A phenylalanine one residue from the end of the chain marks this site on the target, a PemK-like, MazF-like toxin from a type II toxin-antitoxin system of Halobacteria. The binder is a nanobody, numbered sequentially along its chain. Nothing here is measured: the structures are models, and every verdict on binding rests on a calculation.

Target: MVVASDPFGNTPRRPYLIISGQDHPFTGQQYIALGITTKEYPAGLSLANTFEAGTLNRESFVSPWAVVSLMDIDIDRAVARLTTEFVDTAVEAMMEYVFA

Starting nanobody: QVKLEESGGGLVQAGGSLRLSCAASERIENLLFSAWFRQAPGAEREFVAVILDVGDGTYYADSVKGRFTISRDNAKVTVYLQMNNLKREDTAVYFCAVLAQDREGGLKGLKVYWGQGTQVTVSS

The predicted pose of the binder on its target:
């Protein structure tokens, strides 16, 4: 999980769940990510009890519909790591939402 | 227009293996994901596996982990599903699917492509 800016200028900076590999960014590398919000939407996935390391200050939710592509230059820092089980669940929810 | 065509389905004994292929009629611009879904008779279509264009990250449904492997060729024109240790529960029509982004981020800029499906039947 990282804090990043939207690559198309839809600021402000916000948390994203990286699903395309390592949580640690590399120079020149592209990532695929899911947006994270503090608003509870019907299809949102709660982050409660999902942290292996780090945390967020507020109750937060992954948005399975909020697929974005990030470059390493858009990423400010890593802030947390979630359980593998949750990441798998989030990707599956994304797949079912986007391919519905 | 891009077309996806699955091949490699058929009848196989339990414990056997099959390799499914999904060929795109042309290279897909701004590819995000290539995936496999399946639908058993009387069931809803379910996710099986996905490979991400970036970083070659792969994800699997719990029911197929350790038995199925998704991969693609270097040209990203063909996606494969290697299915090992097949079970009767794996009997379904398998669909190839691709998600691409034809504009900047957001769901309105996403393009979904589906294949017509290939039958896999696992006999005991």

That phenylalanine, the target's F99, closes a helical stretch that also presents V87, D88, V91, E92, M94, M95 and V98. Nearby lie a loop running from I19 to H24 and a strand carrying Q30 to I32. At the start, the binder's CDR3 and framework surround F99, while CDR2 reaches the loop and strand. Changes are always to the binder, and each mutant is compared with its parent, the best design up to that point.

The first mutant carries A97M, L99I and L107Y in CDR3. The binder's A97 rests against target F99, its L99 against target V98 and F99, and its L107 grazes target W65. The mutant is predicted to bind worse. Both M97 and I99 touch F99, but the isoleucine loses V98, and Y107 only brushes target F8. The binder's D62 also comes near target E92, a like charge. Poorer coverage of the helix end and this repulsion may both contribute.

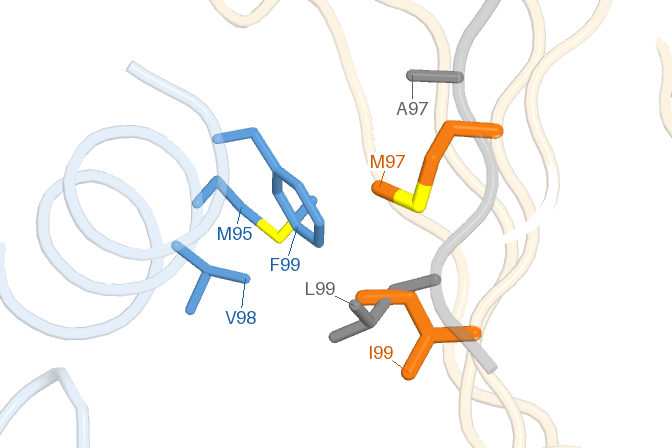
L99I and A97M beside target M95, V98 and F99, with old side chains gray, new ones orange and target residues blue. The close-ups each come from a single predicted structure, whose polar contacts are dashed; the discussion ignores those that don't recur across predictions.

Next come V54S, Y59G and G106F. In CDR2, V54 touches target S20, Q30 and I32, while Y59 hydrogen-bonds to the backbone of target I19 and lies against I19, V87, D88 and V91. G106 skims target V67. This mutant comes out far behind in the prediction, with no reliable placement on the target. Removing the tyrosine ring and a nonpolar valine together plausibly strips CDR2 of much of its hold.

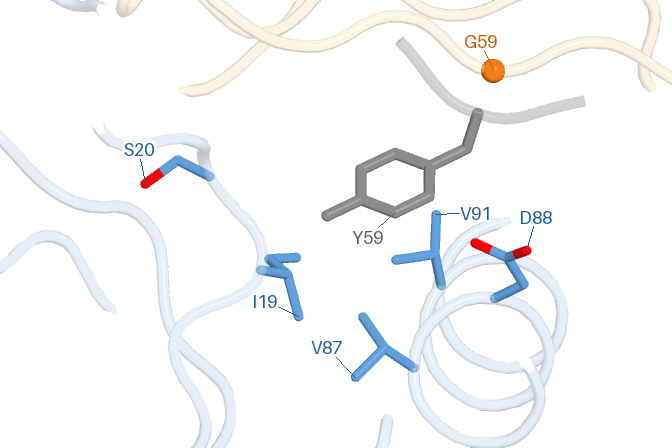
Y59G with target I19, S20, V87, D88 and V91.

L32I, V50M and A97W change a CDR1 residue that grazes target I32, a CDR2 valine against target M95, and the alanine beside target F99. By the model, this mutant is less likely to bind. Each new side chain reaches more of the target, with M50 adding F99 and W97 adding V98. However, the pose shifts, and the binder's F37, F47 and L52 lose target M95, E92 and I19 respectively. The extra bulk probably displaces an existing fit.

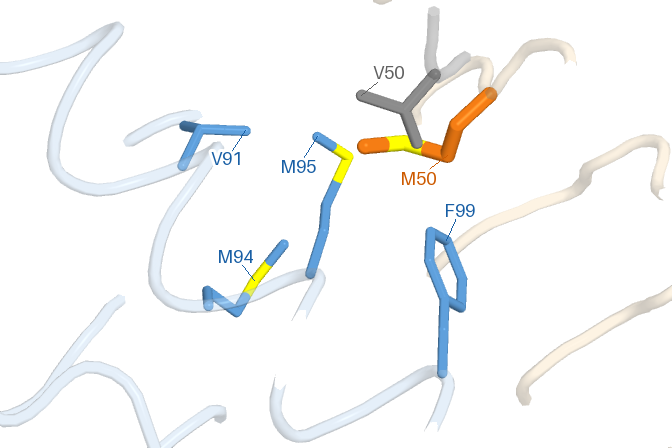
V50M among target V91, M94, M95 and F99.

Y59H and L110M alter the tyrosine spanning the target's loop and helix, and a CDR3 leucine in faint contact with target V98. Predicted binding is worse. H59 hydrogen-bonds to target D88 and keeps V91, but gives up I19 and V87, while M110 makes no lasting contact. The shorter ring seems unable to bridge loop and helix as tyrosine does.

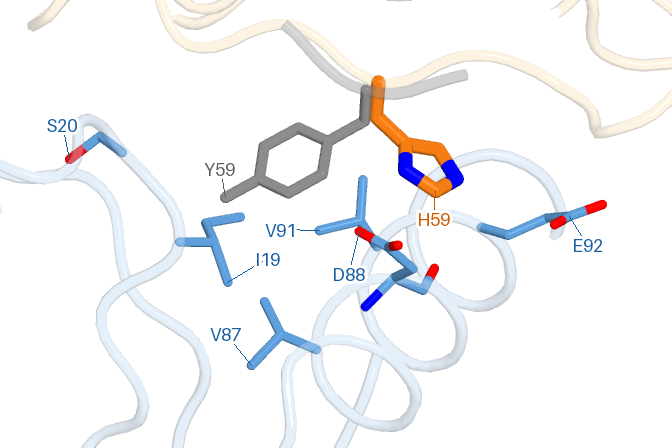
Y59H near target I19, V87, D88, V91 and E92.

Y59R changes the same tyrosine, alongside L107E at the leucine that brushes target W65. The pair comes out behind in the prediction, and the model settles on no pose. Arginine could in principle pair with target D88, but it may be a poor substitute for a ring against the nonpolar I19, V87 and V91.

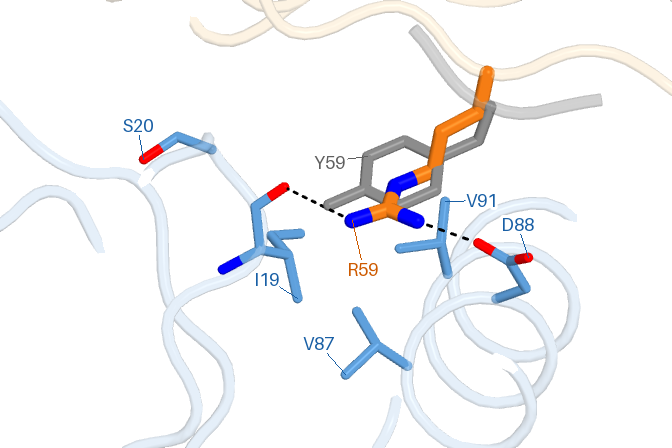
Y59R with target I19, S20, V87, D88 and V91.

Another mutant combines V50L, at the contact with target M95, with E104W and L107K, whose original residues only skim target F8 and W65. It is predicted to bind worse, and its placement is uncertain. Crowding at position 50 would agree with the methionine mutant, though there are no contacts to confirm it.

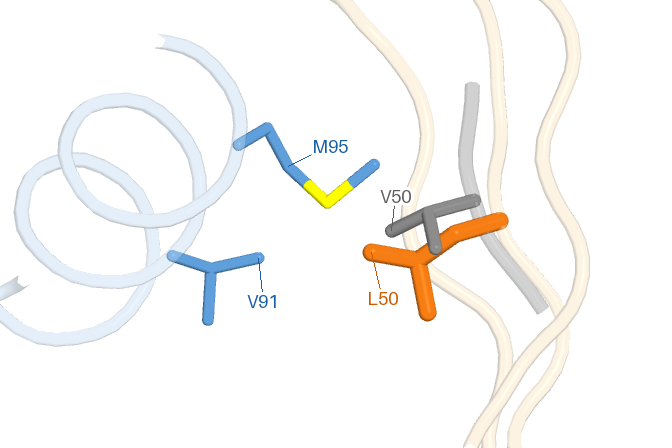
V50L beside target V91 and M95.

Y59K, L99Y and L107F replace the bridging tyrosine, the leucine over target V98 and F99, and the leucine near target W65. The model finds this mutant far less likely to bind and gives it no dependable pose. Lysine supplies neither the ring nor the hydroxyl of Y59, a likely cost, although the other changes may share in the loss.

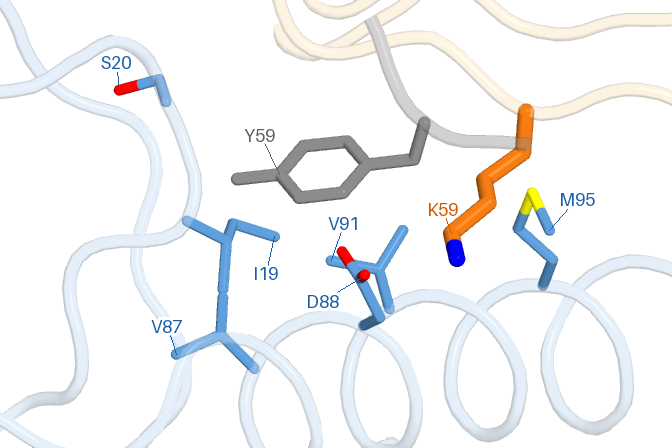
Y59K with target I19, V87, D88, V91 and M95.

F33L, G55D and E104I touch all three CDRs. F33 lies against target I19, I32, V67 and M94, while G55 and E104 lightly brush target S20 and F8. The mutant comes out ahead in the prediction and becomes the parent. L33 trades the phenylalanine's partners for target M95 and F99. D55 meets target S20 and H24 and hydrogen-bonds to the backbone of G21, and I104 has no regular partner. Better packing on the helix and a polar link to the loop are both plausible gains, but neither is tested alone.

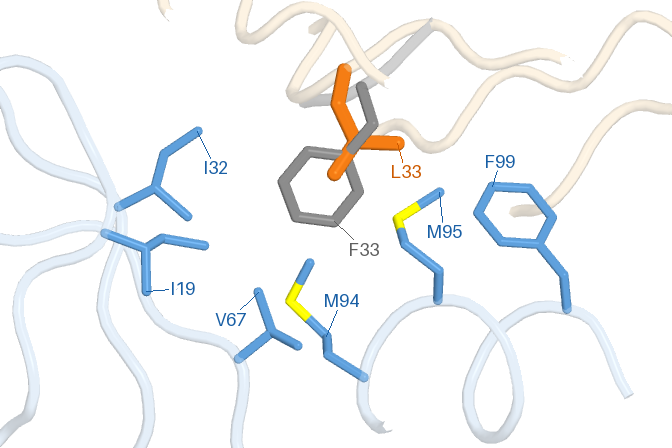
F33L amid target I19, I32, V67, M94, M95 and F99.

On this parent, V50L and L52R change the valine against target M95 and a CDR2 leucine against target I19, S20 and I32. Predicted binding is far worse, with no trustworthy pose. A charge between two isoleucines would be costly to bury, and the larger residue at position 50 may add to the problem.

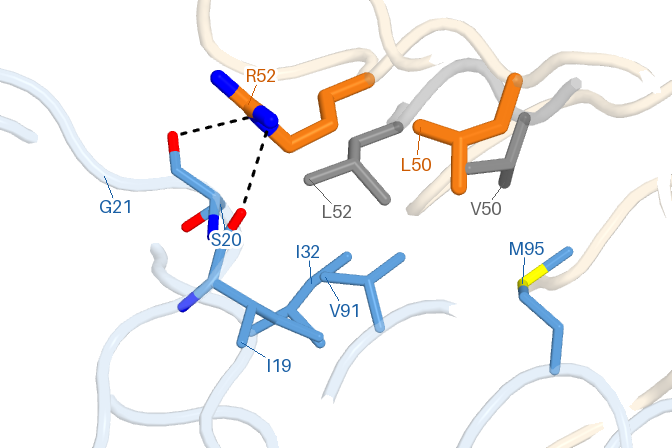
L52R and V50L near target I19, S20, I32, V91 and M95.

V98I and L99Y are neighbors in CDR3, where the binder's valine grazes target F99 and its leucine covers target V98 and F99. The mutant is less likely to bind, by the model. Both new residues keep the old contacts, while the binder's L33 slips from target M95 to M94. The tyrosine may nudge the packing, but the contacts explain little.

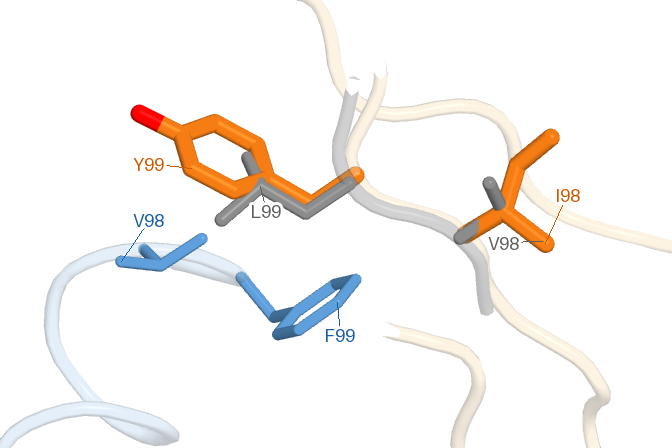
L99Y and V98I beside target V98 and F99.

R103Y and V112P, also in CDR3, replace an arginine with no steady partner and a valine against target F99. The prediction is about level, and the parent stays. P112 keeps F99, and Y103 reaches target F8 with no evident benefit.

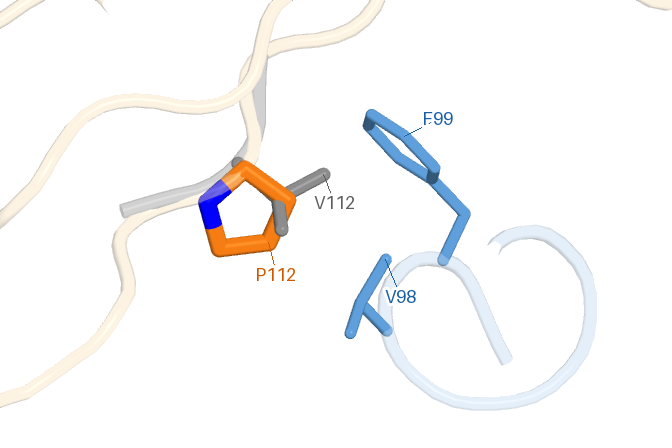
V112P next to target V98 and F99.

L33V, V54L and L99S alter the binder's contacts with target M95 and F99, with Q30 and I32, and with V98 and F99, respectively. This mutant falls far behind in the prediction. V33 keeps its partners and L54 adds target Y31, but S99 loses target V98. Shrinking two side chains around F99 probably loosens the nonpolar packing there, despite a few new contacts elsewhere.

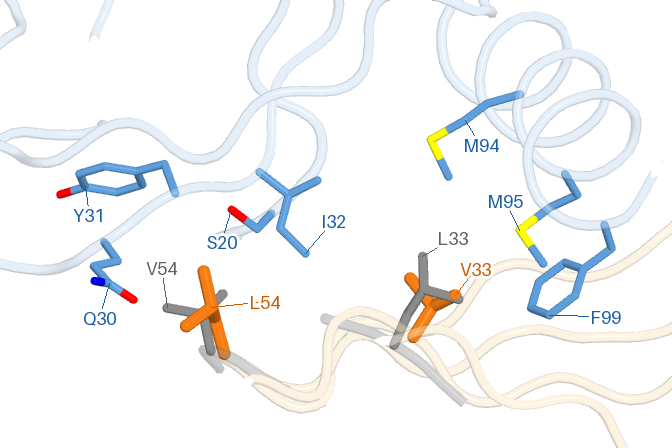
V54L and L33V with target Q30, Y31, I32, M95 and F99.

L52F comes with Q101E and R103F. L52 sits against target I19, S20 and I32, Q101 skims target F8 and S69, and R103 is free. Predicted binding hardly moves, so none is kept. F52 retains the leucine's partners, E101 hydrogen-bonds to S69, and F103 brushes F8. Position 52 appears to have room for a ring, provided it stays nonpolar.

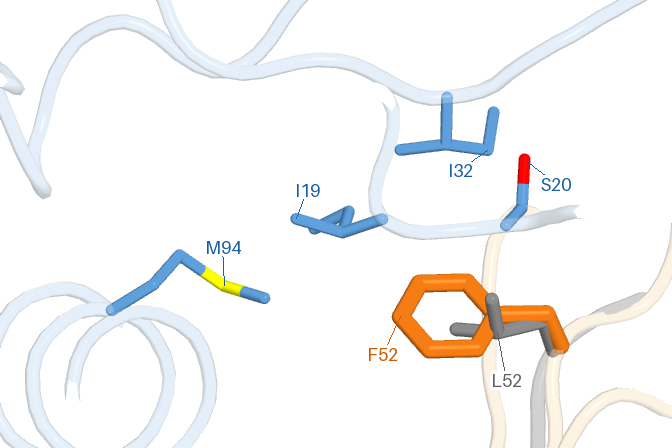
L52F against target I19, S20, I32 and M94.

G57T and V112K change a CDR2 glycine without a stable contact and the valine on target F99. The mutant is predicted to bind better, and both changes pass into the parent. T57 lies against target S20 and hydrogen-bonds to the backbone of G21. K112 keeps F99, adds target V98 and hydrogen-bonds to its backbone. Lysine may suit this spot because its carbon chain can cover nonpolar surface while its amine meets a free carbonyl at the helix end. The credit cannot be divided between the two.

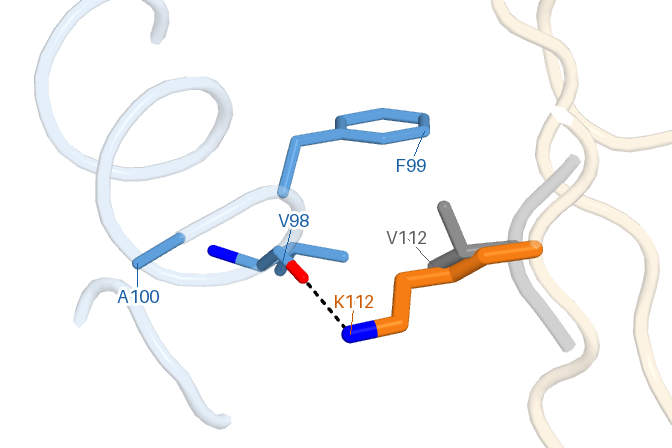
V112K beside target V98, F99 and A100.

L33K and V54I replace the leucine on target M95 and F99 and the valine on target Q30 and I32. By the model, the mutant is far less likely to bind, and it has no convincing pose. Unlike position 112, position 33 may leave a lysine's charge trapped against nonpolar side chains. An effect of the isoleucine cannot be excluded.

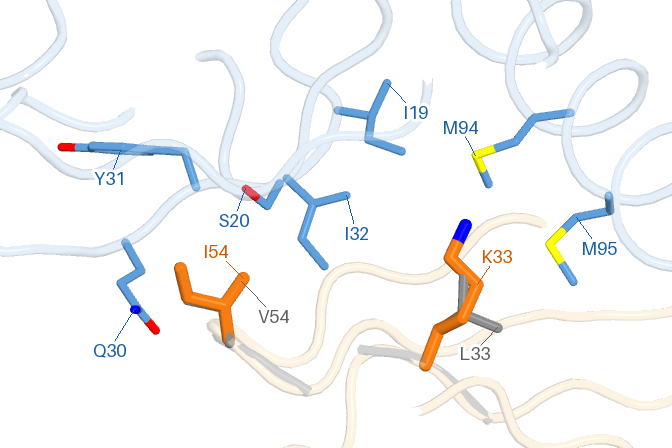
L33K and V54I, laid onto the parent's pose, near target I19, Q30, I32, M94 and M95.

L33I and Y59I arrive with G106N, at a glycine now clear of the target. L33 touches target M95 and F99, and Y59 touches target I19, V87 and V91, with hydrogen bonds to the I19 backbone and to Q22. Predicted binding is far worse. I33 exchanges F99 for M94, I59 keeps only V91, and the binder's T57 loses its packing against target S20. N106 reaches target F8. Nonpolar character alone seems insufficient at positions 33 and 59, where shape and reach also appear to count.

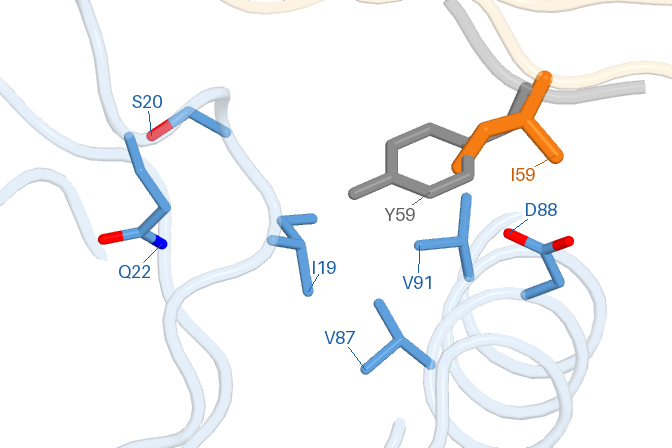
Y59I with target I19, Q22, V87, D88 and V91.

R103M and L107F change an arginine that grazes target F8 and a leucine now off the interface. The mutant comes out about even with the parent in the prediction and is not kept. Neither new residue holds a contact, suggesting that this part of CDR3 contributes little.

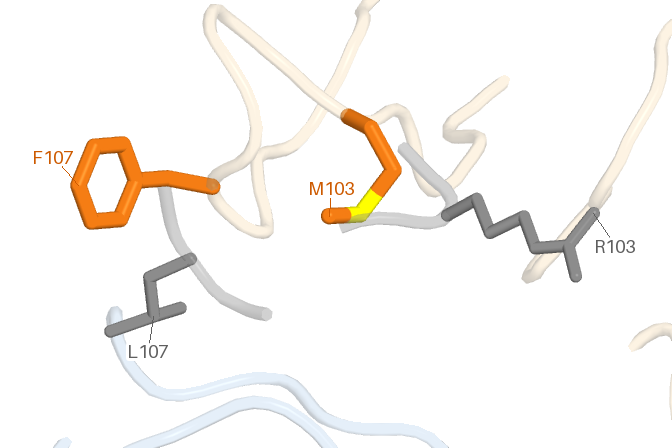
L107F and R103M, with the old binder laid onto the new pose and no target residue close enough to draw.

V50M, T57L and L107V alter the valine on target M95, the threonine on target S20 and G21, and the same free leucine. The mutant lands far behind in the prediction. M50 still touches M95, and V107 stays clear. L57 keeps S20 but has no hydroxyl, and the hydrogen bond to G21 disappears. That loss and crowding at position 50 are the likely causes.

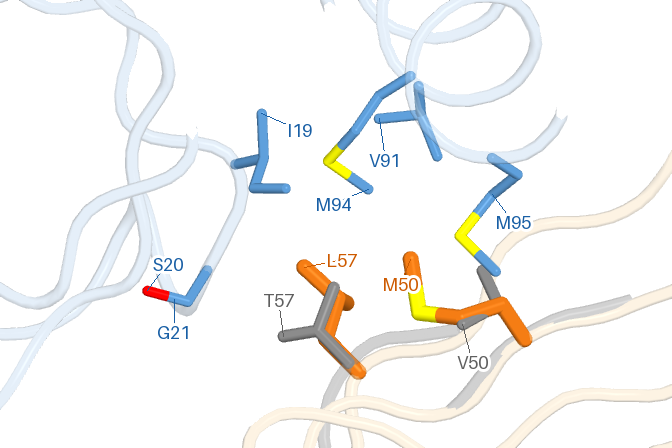
T57L and V50M near target S20, G21, V91 and M95.

The best design overall carries F33L, G55D, G57T, E104I and V112K. It is predicted to bind far better than the starting nanobody, and its modelled interface is confident.

Final nanobody: QVKLEESGGGLVQAGGSLRLSCAASERIENLLLSAWFRQAPGAEREFVAVILDVDDTTYYADSVKGRFTISRDNAKVTVYLQMNNLKREDTAVYFCAVLAQDRIGGLKGLKKYWGQGTQVTVSS

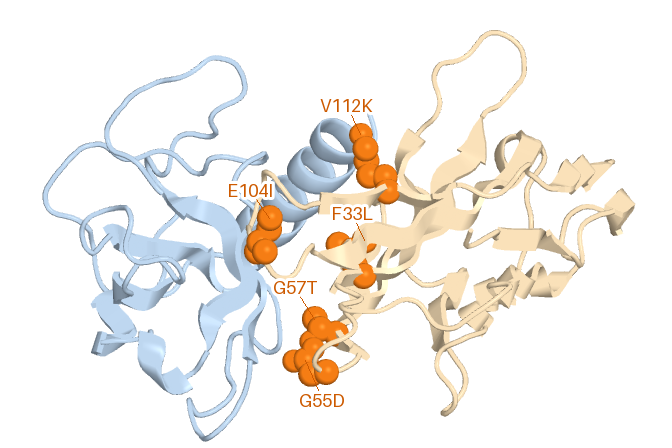
The whole final complex, with the target pale blue, the binder pale orange and the side chains that differ from the start as orange spheres.

The predictions favor a close nonpolar fit around target M95, V98 and F99. The binder provides it with leucines at 33 and 99, the small V50 and A97, and the framework aromatics F37, F47 and W114. Polar groups appear to belong at the rim, where the binder's K112 and R45 reach the backbone of target V98 and F99, and its K65 pairs with target D88.

At the target's loop and strand, the favored CDR2 has leucine or phenylalanine at 52, valine at 54, and short polar side chains, D55 and T57, that hydrogen-bond to the backbone of target G21. Tyrosine at 59 ties that loop to the helix, and every mutant replacing it loses ground. Since changes always come in groups, these preferences remain inferences. The predictions argue against extra bulk at binder positions 50 and 97, charge at 33 or 52, and giving up the leucine at 99, and they show no clear reward for reaching toward target F8 from the tip of CDR3.